The starting design is an antibody Fv with no well-defined position on its target, a CARD domain-containing protein from Clupeocephala, possibly represented here by a single domain. All structures and binding outcomes are computational predictions, not assay results.

Target: SSVVPGQRQSDKGHFVDRNRKELIDRVSNVVPILDHLLQEKVLKDEQYDDAMAERTAQTKMRFLFSGPLKSAGVRGKDVLLSALKEYEPYLIEDLEEKEG

Starting design: VH: EVQLQESGPSLVKPSQTLSLTCSVTGDSKSSGYWSWIRKFPGNKLEYMGYILSSGRTHYHPSLKSRISITRDTSKNQHYLQLSSVTTEDTATYYCANLTLSYWGEGTLVTVSA VL: DIVLTQSPATLSVTPGDSVSLSCRASQSIGRILHWYQQKSHESPRLLIKYATTRESGIPSRFSGSGSGTDFTLSINSVETEDFGMYFCQQKGDYPFTFGGGTKLEIK

H: and L: mark the binder's heavy and light chains, and unprefixed residues belong to the target. Numbering is sequential along each chain. The starting design serves as the first lead.

## Mutant 1

Carrying L:Phe96 to Thr, the binder forms a weaker predicted interaction than the current lead. This CDR-L3 change trades an aromatic ring for a small polar group. Neither design docks reliably, so contacts cannot explain the difference.

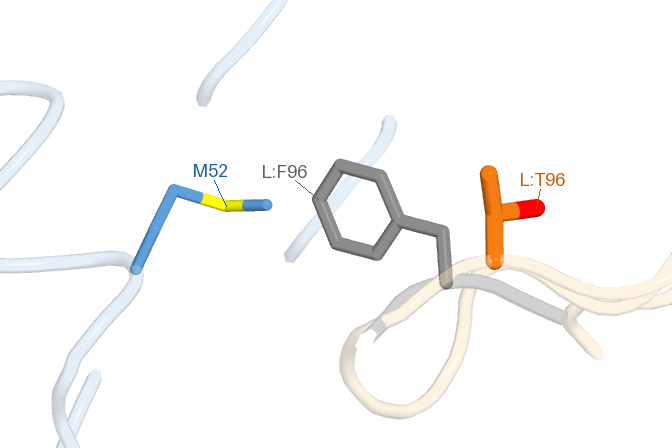
L:Phe96 to Thr beside target Met52, with the old side chain gray, the new one orange and the target blue. Here and below, any dashes link polar atoms that lie close in one sampled model; the description keeps to bonds found in a majority of the models.

## Mutant 2

Grafting L:Ile32 to Val onto the current lead loosens its modelled grip. The CDR-L1 side chain loses one carbon, and the binding position remains undefined.

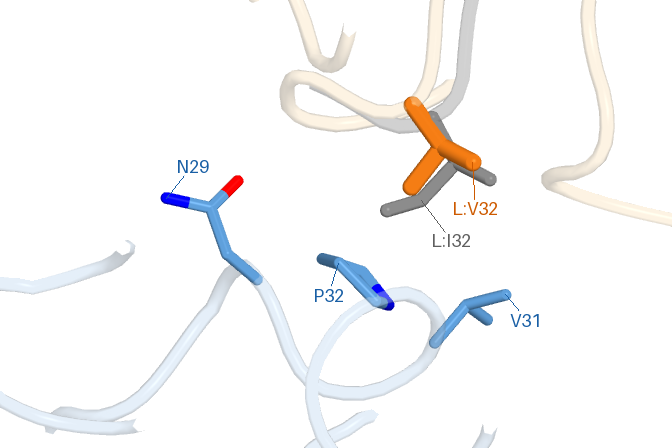
L:Ile32 to Val with target Asn29, Val31 and Pro32.

## Mutant 3

With L:Phe96 to Tyr, predicted binding goes down. Keeping the ring and adding a hydroxyl still yields no dependable contacts to interpret.

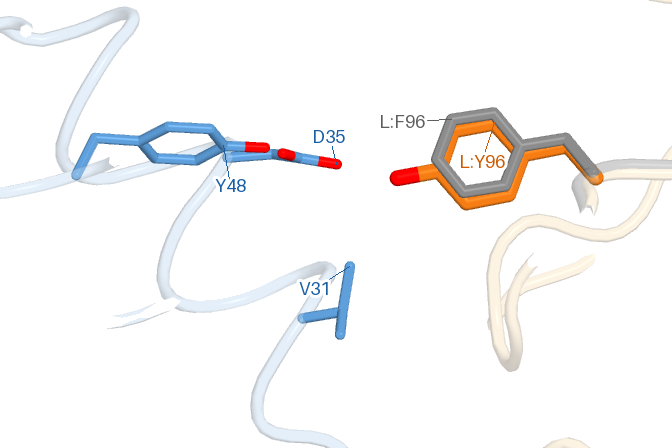
L:Phe96 to Tyr with target Val31, Asp35 and Tyr48, the old binder overlaid on the new pose.

## Mutant 4

Introduced into CDR-H2, H:His58 to Tyr is a setback for computed binding. The binder is no more settled with the larger ring, and the cause is unclear.

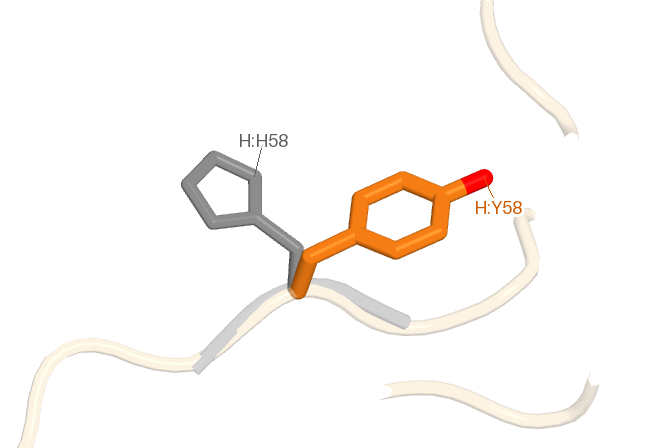
H:His58 to Tyr, the old binder overlaid on the new pose, with no target residue close enough to show.

## Mutant 5

The binder bearing H:Leu52 to Tyr, L:Tyr50 to Phe and L:Lys91 to Glu is predicted to engage less tightly than the current lead. The changes add a ring to CDR-H2, remove a hydroxyl from CDR-L2 and reverse a charge in CDR-L3. No reliable pose emerges, and the starting design remains the lead.

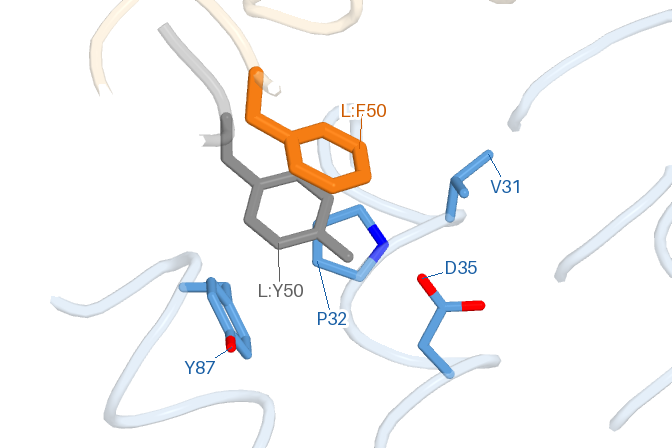
L:Tyr50 to Phe with target Val31, Pro32, Asp35 and Tyr87.

## Mutant 6

Predicted affinity following H:Tyr33 to Met and L:Lys91 to Arg turns out much higher. The binder now adopts a defined position, with H:Met33 in CDR-H1 resting against Leu38 and L:Arg91 forming a salt bridge with Asp35. Flexible methionine may fit the leucine better than a rigid ring, while arginine's guanidinium pairs well with a carboxylate. Neither change can be credited alone, and both are carried forward.

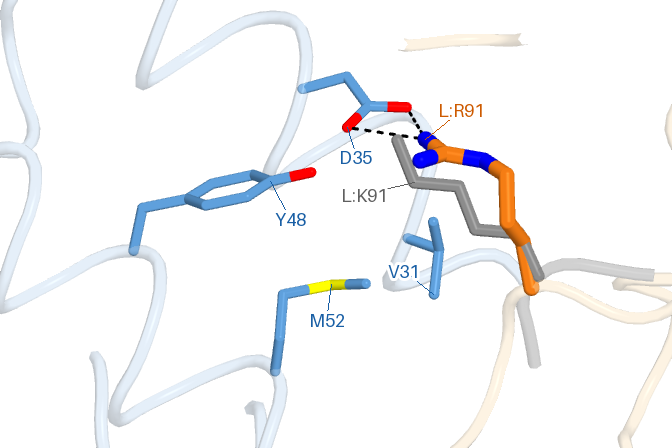
L:Lys91 to Arg with target Val31, Asp35, Tyr48 and Met52.

## Mutant 7

Carrying L:Tyr94 to Trp, the binder forms a far weaker modelled interaction than the current lead. The CDR-L3 tyrosine lies against Met52 and Ala53, whereas the mutant has no reliable pose. The larger indole may be too bulky for this site.

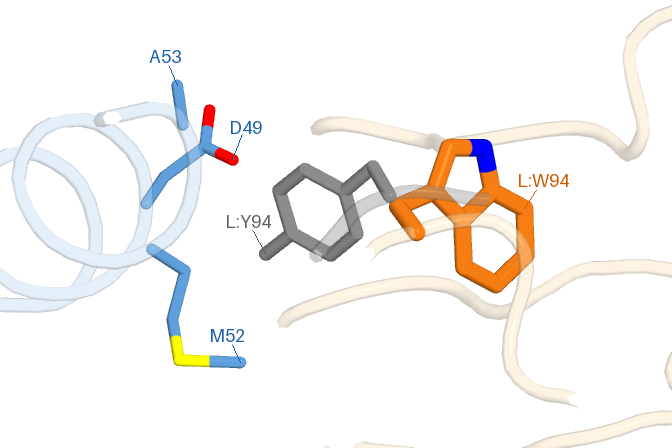
L:Tyr94 to Trp with target Asp49, Met52 and Ala53.

## Mutant 8

Grafting L:Asp93 to Tyr onto the current lead improves its predicted grip. This CDR-L3 position gives up a salt bridge with Arg55 and instead packs against Arg55, Thr56 and Lys60. A broad ring lying along these side chains may be worth more than one ion pair. The change is kept.

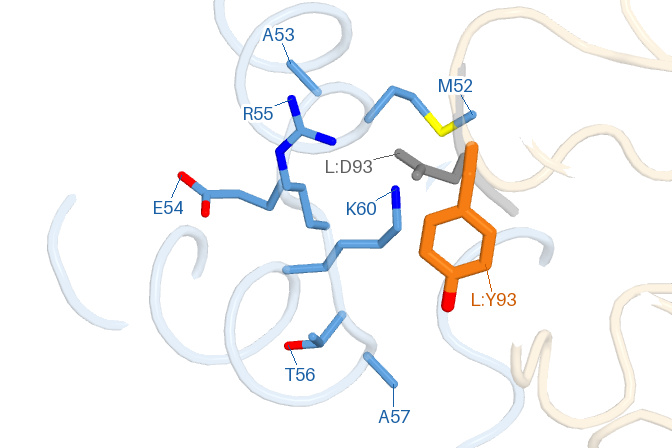
L:Asp93 to Tyr with target Arg55, Thr56, Lys60 and their neighbors.

## Mutant 9

With H:Leu98 to His, L:Ile32 to Val and L:Tyr93 to Asp, computed binding falls sharply, and the pose becomes uncertain. In the current lead, H:Leu98 in CDR-H3 grazes Leu38 and Tyr48, L:Ile32 meets Val31, and L:Tyr93 covers the Arg55 patch. Reduced nonpolar packing is a plausible cause. L:Asp93 supports a defined pose in mutant 6, so that reversion is unlikely to explain everything.

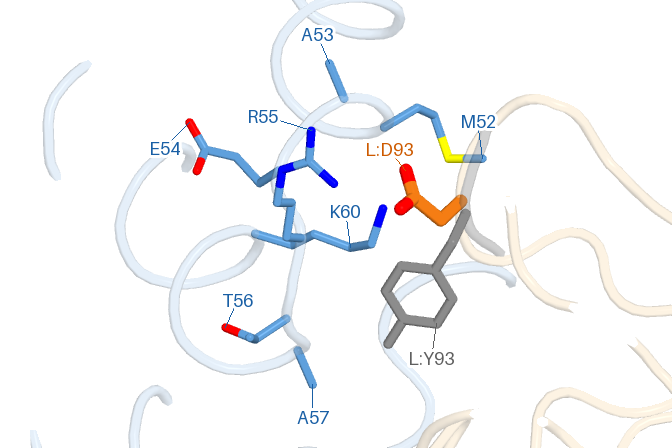
L:Tyr93 to Asp with target Arg55, Thr56 and Lys60, the mutant overlaid on the earlier pose.

## Mutant 10

Introduced together, H:Tyr50 to Ser and H:Ser53 to Pro are a large setback for predicted binding. In the current lead's CDR-H2, the tyrosine hydrogen-bonds to Asp49 and the serine brushes Asp45. The mutant no longer docks reliably. Serine may be too short to reach Asp49, while proline restricts the loop and cannot donate a hydrogen bond.

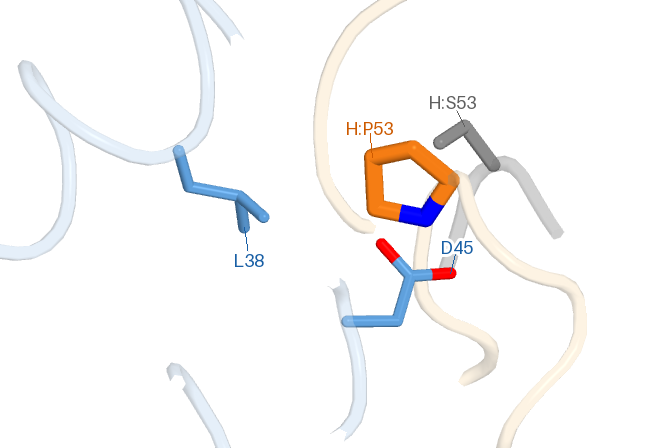
H:Ser53 to Pro with target Leu38 and Asp45, the mutant overlaid on the earlier pose.

## Mutant 11

The binder bearing H:Leu52 to Asn and H:Leu98 to Met is predicted to engage far less tightly than the current lead. H:Leu52 sits against Asp45, and H:Leu98 lightly touches Leu38 and Tyr48. Their replacements give no defined pose. Lost hydrophobic surface at H:52 may contribute, but the two effects cannot be separated.

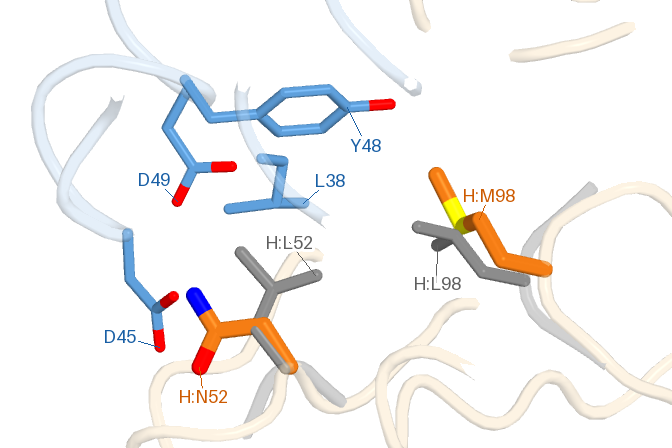
H:Leu52 to Asn and H:Leu98 to Met with target Leu38, Asp45, Tyr48 and Asp49, the mutant overlaid on the earlier pose.

## Mutant 12

Modelled affinity following H:Leu52 to Lys, H:Thr99 to Asn and L:Tyr94 to Ile turns out much lower. The original residues pack against Asp45, Asp35 and the Met52–Ala53 pair, respectively, and the mutant's placement is uncertain. A lysine near acidic target residues is evidently not enough to offset disturbing three contacts.

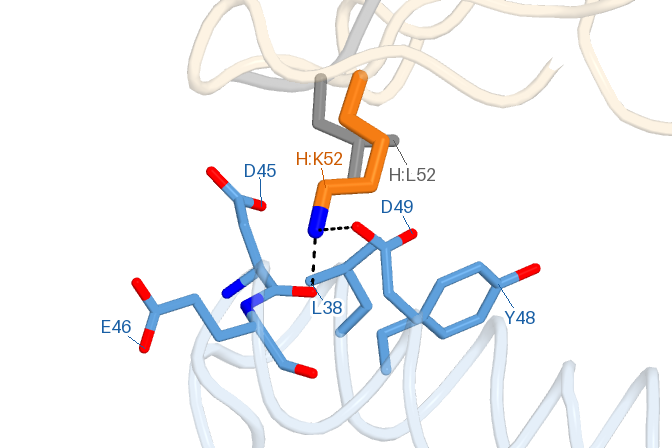
H:Leu52 to Lys with target Leu38, Asp45, Glu46, Tyr48 and Asp49.

## Mutant 13

Carrying H:Leu98 to Met, L:Ile32 to Leu and L:Phe96 to His, the binder forms a far weaker predicted interaction than the current lead. With no dependable pose, the light touch on Leu38 and Tyr48 and the packing on Val31 and Met52 are no longer established. Histidine may be too polar to replace L:Phe96 against Met52. H:Met98 also appears in mutant 11, but is never tested alone.

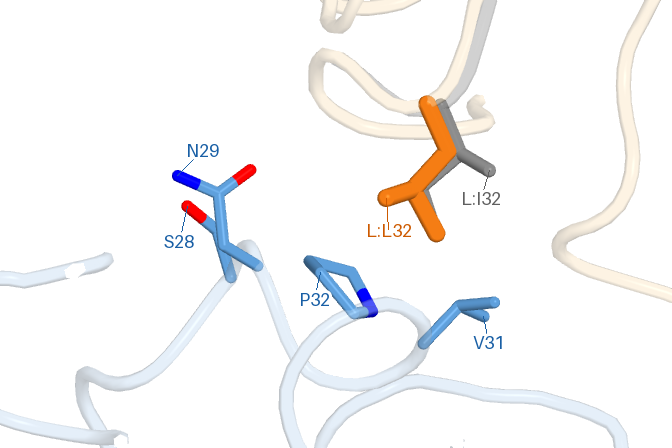
L:Ile32 to Leu with target Ser28, Asn29, Val31 and Pro32, the mutant overlaid on the earlier pose.

## Mutant 14

Grafting H:Leu98 to Phe, L:Gly30 to Asn and L:Tyr50 to Val onto the current lead improves its computed grip. H:Phe98 packs against Asp35, Leu38 and Tyr48, suggesting that the ring fills space leucine hardly reaches. In CDR-L1, L:Asn30 contacts Ser28 and hydrogen-bonds to its backbone, where glycine has no steady partner. L:Val50 retains Pro32 and adds Tyr87.

Elsewhere, H:Met33 gains contact with Gln39, L:Arg31 hydrogen-bonds to the Tyr87 backbone, and framework L:Lys49 forms a salt bridge with Glu86. Hydrogen bonds from H:Tyr50 to Asp49, L:Arg91 to Tyr48 and the L:Gly92 backbone to Lys60 are lost. The gain belongs to the combination, and all three changes are kept.

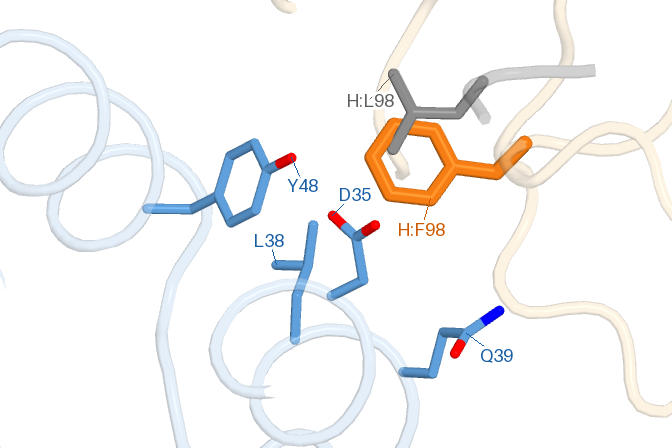
H:Leu98 to Phe with target Asp35, Leu38, Gln39 and Tyr48.

## Mutant 15

With L:Ile32 to Met, predicted binding goes up. Both side chains pack against Asn29, Val31 and Pro32, so no new partner explains the gain. Unbranched methionine may simply follow this surface more closely. The change is kept.

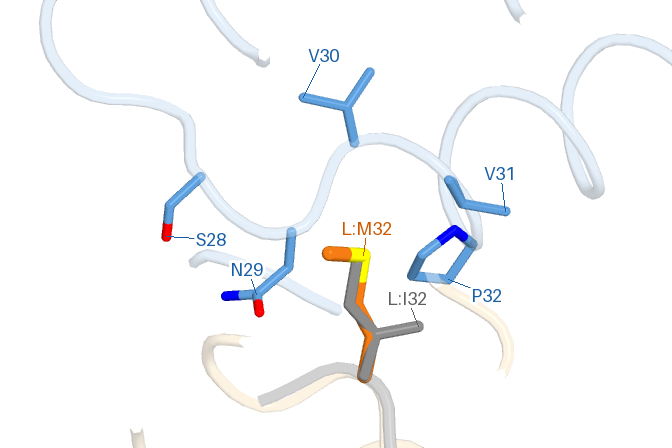
L:Ile32 to Met with target Ser28, Asn29, Val30, Val31 and Pro32.

## The final design and the target's preferences

Mutant 15 is the best design overall, with a confidently modelled interface and far better predicted binding than the start. It carries H:Met33, H:Phe98, L:Asn30, L:Met32, L:Val50, L:Arg91 and L:Tyr93.

Final design: VH: EVQLQESGPSLVKPSQTLSLTCSVTGDSKSSGMWSWIRKFPGNKLEYMGYILSSGRTHYHPSLKSRISITRDTSKNQHYLQLSSVTTEDTATYYCANFTLSYWGEGTLVTVSA VL: DIVLTQSPATLSVTPGDSVSLSCRASQSINRMLHWYQQKSHESPRLLIKVATTRESGIPSRFSGSGSGTDFTLSINSVETEDFGMYFCQQRGYYPFTFGGGTKLEIK

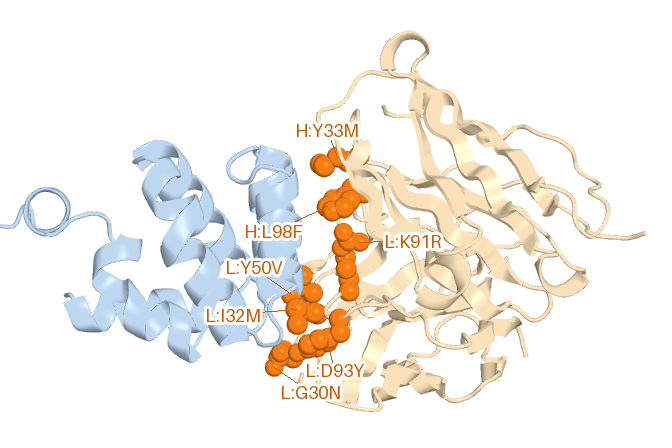
The final complex, with the target pale blue, the binder pale orange and side chains that differ from the start as orange spheres.

The predictions favor nonpolar packing on the target's helices: H:Met33, H:Leu52 and H:Phe98 around Leu38, L:Met32 and L:Val50 around Pro32, and L:Tyr94 and L:Phe96 on Met52. Tyrosine is also preferred over aspartate at L:93, although its contacts are not evident in the final complex.

The target's acidic residues are met by positive charges and hydrogen-bond donors. L:Arg91 pairs with Asp35, which H:Thr99 also contacts, H:Arg56 pairs with Asp49, and L:Lys49 pairs with Glu86. H:Ser53 and H:Ser54 hydrogen-bond to Asp45, while L:Asn30 and L:Arg31 provide polar links to Ser28, Asn29 and Tyr87.

The predictions argue against tryptophan at L:94 and, from designs without a defined pose, against valine at L:32, threonine or tyrosine at L:96 and tyrosine at H:58. Replacing H:Leu52, placing proline at H:53, or using histidine or methionine at H:98 also looks unfavorable, though that evidence comes only from combined changes.